The target is the Pseudomonadota protein required for attachment to host cells, or possibly one domain of it.

Target sequence: MSNMIWVVVANRVTARIFATESPLGAIEEIETLLHPESRVREQSLVTDRSGRTERSSAGRQQSDPDTTHHERETSLFAAQVATTLGQARHAGRYGTLVLAAPPAFLGALRKALDAQTRSLVTLELDKDLVLLDVRALRTHFPERLVRAQV

Starting minibinder sequence: QFLDAFKLNAEEYFKDSPEGPEQVLYVEAMARLVENGASPDVFRRLLEQARGSLSAKSMEAMLRFLRENLSGAFENEERRREYEKVIEEVEEEQ

Predicted structure:
């Protein structure tokens, strides 16, 4: 089992991945994943059609198109992040996983993670820390990232 | 701080670009990587991700913006040259 601890700080647009071998030490950013589509709306395509008849969209009768797009893109990005973490787990690149994300994204990420990867998660924070520099970000986590075990 | 000014410059530079919001998102993330002392390999992988997402025209403009605007983020000349080399290599692959 790897001694590496991975800290994933994410929201629906950005996932920043940090690593350290030391539960008490500084963390180093090793990967950044972006999903710009979560920010971009389908409004141009929907706007072109919404001026006509909405019969072609009858199956979407009570949903706001922007809300449905938002939810779909969130799920897609959570799946992408989960795939990245699962592949890294298979490769033995970490043995402990720490997550920080807003509640909705954390929920989406948990649903997308496979059971083996979920079992390595030892800490979750309901916080969007994506825009913080690494020093400020580190202060939001406990002094010891993982408990010493006997 | 550097990142706040950098973001404002990017927003102005790309304000009329069809993929402007995406370009700004990528260059902000790249500037943050530099500020956090990330390795050139992490920076390169983010550039490759952008190349897979942006049109060729938008990618070229983003690389030009980075070359012109990222040099101020570096504490020393050796690190600046490492990142500039990555940008040049990605440009040559365009």

All structures and effects on binding described here are computed, not measured.

## Round 1

With valine in place of Tyr26 and proline in place of Val42, the binder comes out far behind the starting design, the initial reference, in the prediction. Tyr26, on helix 2, lies against target Leu34 and Pro36, while Val42, on helix 3, meets target Ile30 and Glu31. The variant cannot be placed reliably. Proline may disrupt its helix, but the two effects cannot be separated.

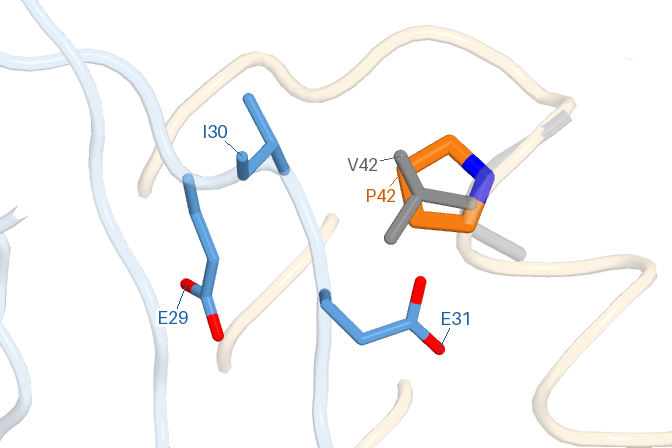
Proline in place of Val42, overlaid on the reference pose near target Glu29, Ile30 and Glu31, with the old side chain gray, the new one orange and target residues blue. These views use one predicted model apiece and draw its polar contacts as dashes; only those that persist from model to model count as bonds in the text.

## Round 2

Alanine in place of binder Leu46 makes predicted affinity fall sharply. This helix 3 leucine rests on target Leu34, and without it no dependable binding mode emerges. A methyl group probably cannot fill the space that leucine occupies in this hydrophobic contact.

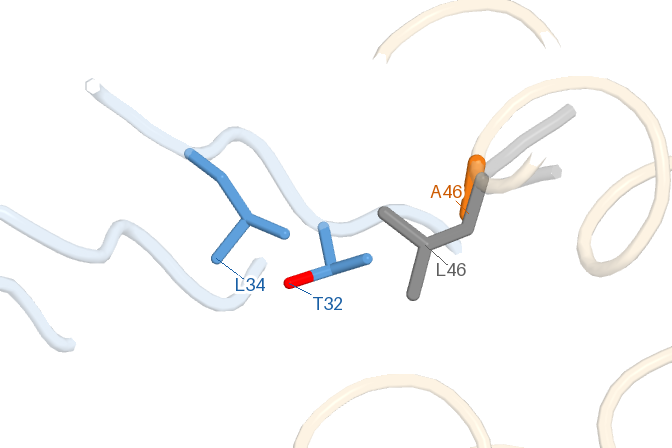
Alanine in place of Leu46, beside target Thr32 and Leu34.

## Round 3

A binder with proline in place of Ala29 and isoleucine in place of Val42 ranks much lower. In the reference, Ala29 touches target Leu34 from helix 2, and Val42 covers target Ile30 and Glu31. The variant's position is uncertain. Proline could kink helix 2 and isoleucine could crowd the target, so either may be responsible.

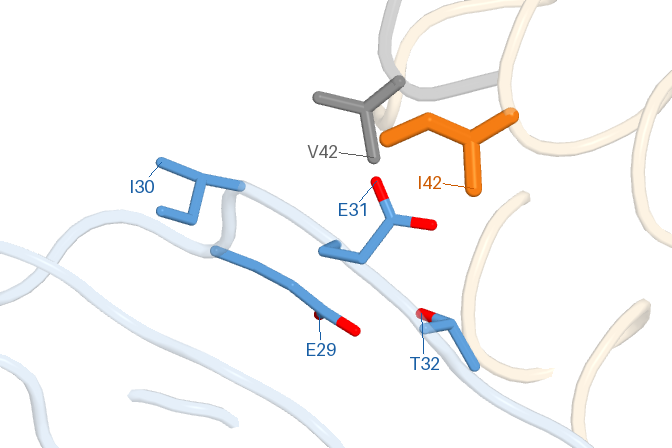
Isoleucine in place of Val42, with target residues Glu29 to Thr32.

## Round 4

Given phenylalanine in place of Glu22 and methionine in place of Tyr26, the design is expected to be a far weaker binder. Both original helix 2 residues contact target Pro36, and Tyr26 also reaches target Leu34. The replacements might seem suited to this nonpolar patch, yet they yield no trustworthy complex, and the contacts do not show why.

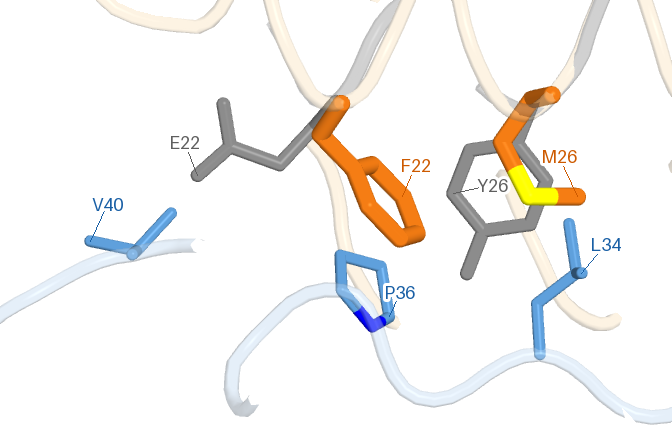
Phenylalanine in place of Glu22 and methionine in place of Tyr26, overlaid on the reference pose near target Leu34, Pro36 and Val40.

## Round 5

With leucine in place of binder Ser53, the modelled interaction gets stronger. The helix 3 serine makes no lasting contact, whereas leucine reaches the ring of target Pro36. The longer, nonpolar side chain probably extends the hydrophobic interface. This variant becomes the reference.

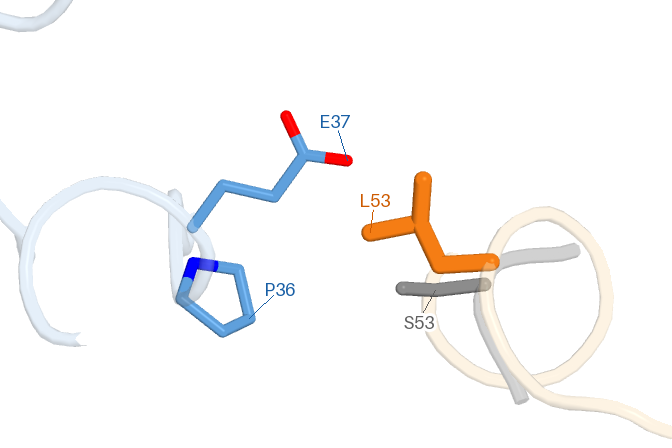
Leucine in place of Ser53, next to target Pro36 and Glu37.

## Round 6

Tyrosine in place of Val42 and alanine in place of Leu46 leave the binder far behind in the prediction. In the reference these helix 3 residues lie along a target strand, Val42 on Ile30 and Glu31, and Leu46 on Thr32 and Leu34. The variant has no well-defined placement. Alanine was already costly alone, so the result shows only that tyrosine does not compensate.

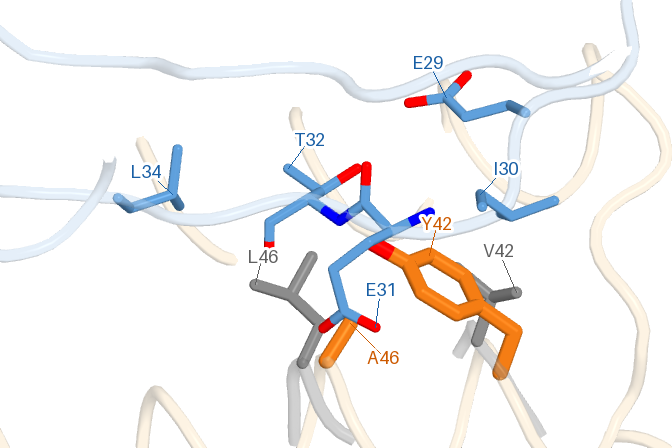
Tyrosine in place of Val42 and alanine in place of Leu46, overlaid on the reference pose along target Glu29 to Thr32 and Leu34.

## Round 7

When the binder carries isoleucine in place of Val42 as its only mutation, predicted affinity falls steeply. Valine fits against target Ile30 and Glu31, but one extra methylene leaves the complex unresolved. This suggests a site with little spare room, and the mutation could by itself account for round 3.

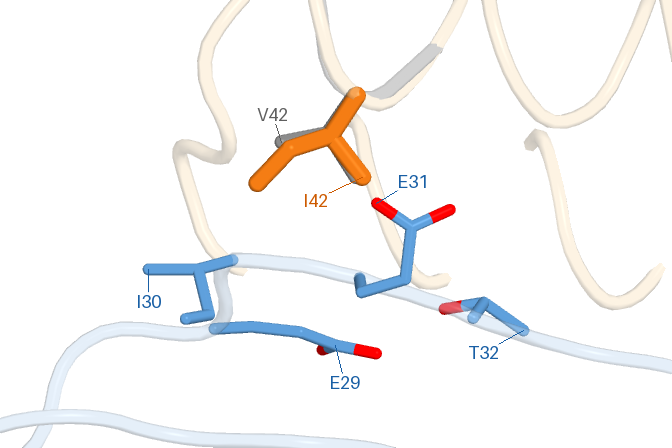
Isoleucine in place of Val42, overlaid on the reference pose beside target Glu29 to Thr32.

## Round 8

Asparagine in place of binder Leu25 makes the modelled interaction much weaker. From helix 2, the leucine spans target Leu34 and Pro36, and the variant finds no reliable fit. A polar amide is probably a poor partner for two side chains that offer it no hydrogen bonds.

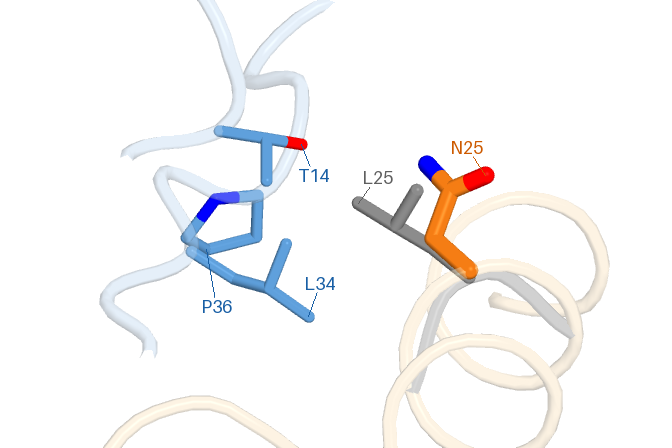
Asparagine in place of Leu25, near target Thr14, Leu34 and Pro36.

## Round 9

The binder with arginine in place of Ala29 and glutamate in place of Leu33 ranks far lower. In the reference, these helix 2 positions touch target Leu34 and Glu29, respectively. Neither replacement keeps a stable contact, and the binder sits differently on the target. Arginine may be too bulky, and the new glutamate may be repelled by target Glu29, but neither is tested alone.

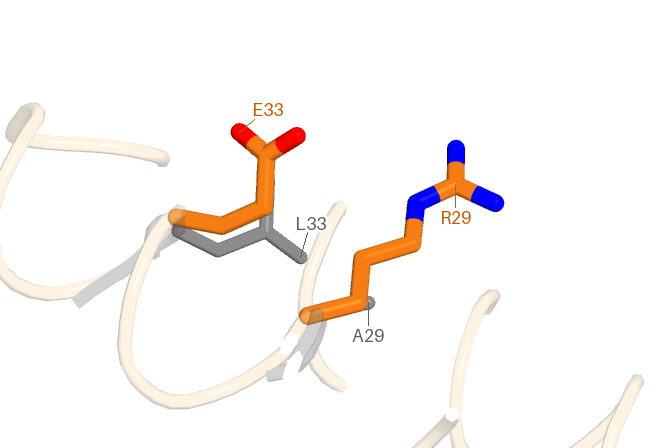
Glutamate in place of Leu33 and arginine in place of Ala29, with the old binder overlaid on the new pose and no target residue close enough to draw.

## Round 10

With arginine in place of both Ala5 and Glu11, the design is expected to be a stronger binder. Neither helix 1 position engages the target consistently before or after, so contacts do not explain the gain. Added positive charge might complement the acidic residues around the target site, or the helix itself might be affected. Both mutations pass into the new reference.

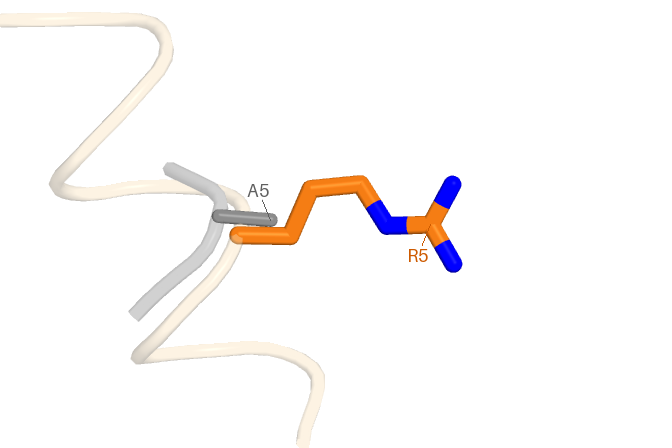
Arginine in place of Ala5, with no target residue close enough to draw.

## Round 11

Predicted affinity falls a long way with alanine in place of binder Lys7 and valine in place of Tyr26. Lys7, on helix 1, has no regular target partner, while Tyr26 leans on target Leu34. The variant cannot be positioned with confidence. Valine at 26 again arrives with another mutation, so its own effect remains unknown.

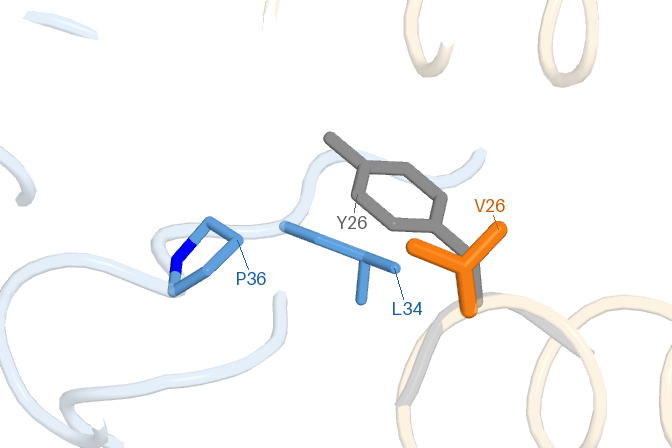
Valine in place of Tyr26, overlaid on the reference pose near target Leu34 and Pro36.

## Round 12

Aspartate in place of Glu19 and lysine in place of Pro40 put the binder far behind in the prediction. Neither Glu19, in a loop, nor Pro40, in helix 3, holds a contact with the target, yet the variant's binding mode is uncertain. An indirect effect on the binder's shape is possible, but the contacts offer no explanation.

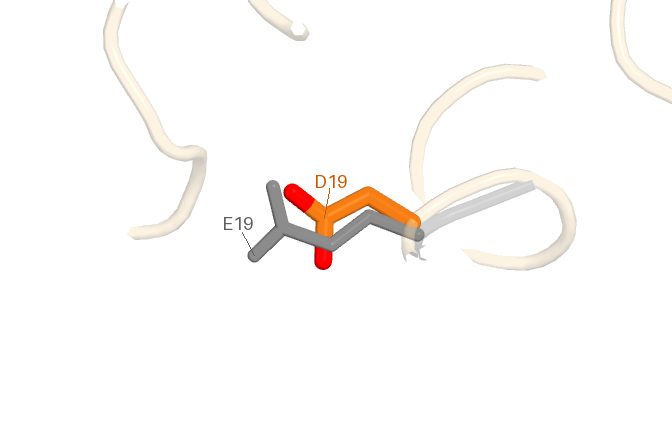
Aspartate in place of Glu19, overlaid on the reference pose, with no target residue close enough to draw.

## Round 13

With aspartate in place of binder Glu91, predicted affinity is essentially unchanged. This helix 5 position keeps its charge and has no persistent target contact in either form. Elsewhere, binder Asn36 stops packing against target Val134, apparently at little cost. The reference is retained.

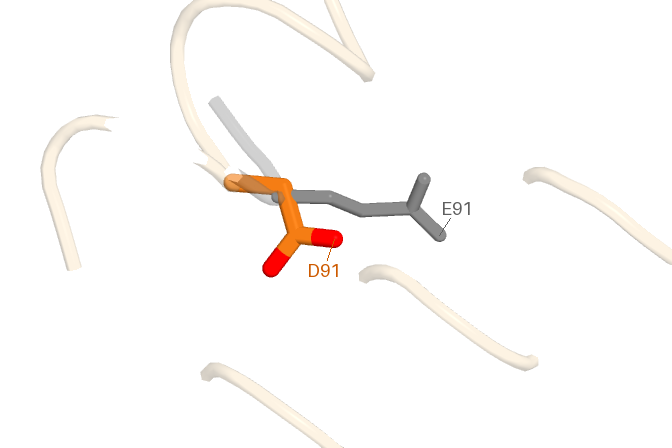
Aspartate in place of Glu91, with no target residue close enough to draw.

## Round 14

The modelled interaction gets far weaker with alanine in place of binder Val27 and arginine in place of Glu92. These positions, in helices 2 and 5, form no stable target contacts before or after. However, binder Asn36 loses its packing against target Val134, and binder Val42 no longer touches target Glu31. Those small changes hardly explain so large a drop; a smaller residue at 27 might loosen the binder's fold.

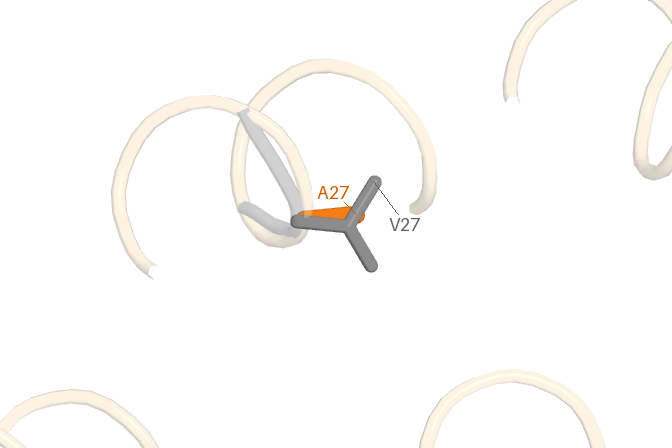
Alanine in place of Val27, with the old binder overlaid on the new pose and no target residue close enough to draw.

## Round 15

With arginine in place of Glu22 and valine in place of Tyr26, the binder comes out ahead in the prediction. On helix 2, arginine keeps the contact with target Pro36, and valine keeps the one with target Leu34. Binder Leu53 now also reaches target Leu34, while binder Val42 loses touch with target Glu31. Arginine may suit the nearby target Glu37 and Glu42, although no salt bridge appears. Neither mutation can take the credit alone, but the tyrosine ring is evidently dispensable here, so its loss need not explain rounds 1, 4 and 11. Both mutations are kept.

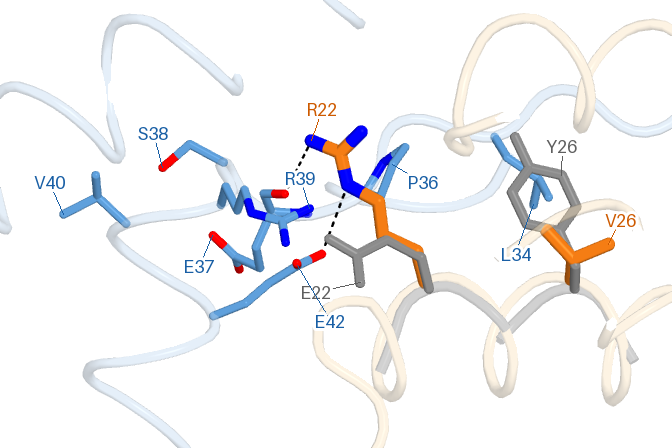
Arginine in place of Glu22 and valine in place of Tyr26, near target Leu34, Pro36, Glu37 and Glu42.

## Final design

The best design comes from round 15 and differs from the start by Arg5, Arg11, Arg22, Val26 and Leu53. It ranks far higher than the start, and its interface is predicted with confidence.

Final sequence: QFLDRFKLNAREYFKDSPEGPRQVLVVEAMARLVENGASPDVFRRLLEQARGLLSAKSMEAMLRFLRENLSGAFENEERRREYEKVIEEVEEEQ

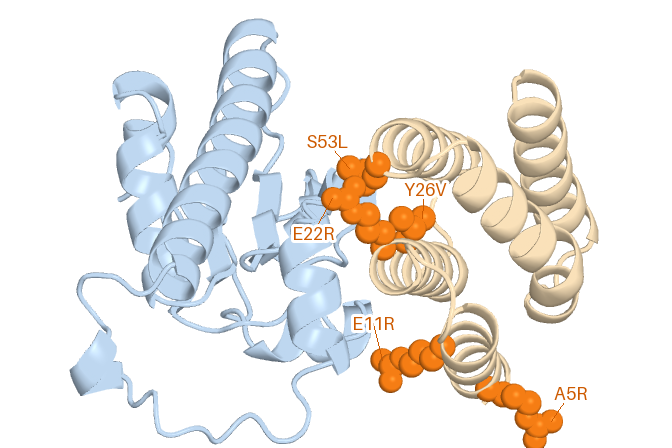
The final complex, with the target pale blue, the binder pale orange and side chains that differ from the start as orange spheres.

The predictions favor hydrophobic coverage of target Leu34 and Pro36. Binder Leu25, Leu46 and Leu53 have the clearest support from single mutations, and Val26, Ala29 and the aliphatic stem of Arg22 complete the patch. Against target Ile30, valine is preferred at binder position 42.

Polar contacts anchor the neighboring strand, though none is tested by mutation. Binder Arg45 forms a salt bridge with target Glu31 and a hydrogen bond to the backbone of target Ile30. Binder Gln49 bonds to the backbone of target Thr32 and Leu34, and binder Asn36 to target Glu29 and the backbone of target Val134. Two like-charge pairs also remain untested: binder Arg32 near target Arg16, and binder Glu35 near target Asp133.

The predictions disfavor shrinking binder Leu46, making Leu25 polar or enlarging Val42. Less certainly, because these come only in pairs, they argue against proline in the interface helices and charges at binder positions 29 and 33. Added positive charge accompanies both gains and losses, so it is no general recipe, and positions without target contacts cannot be assumed free to change.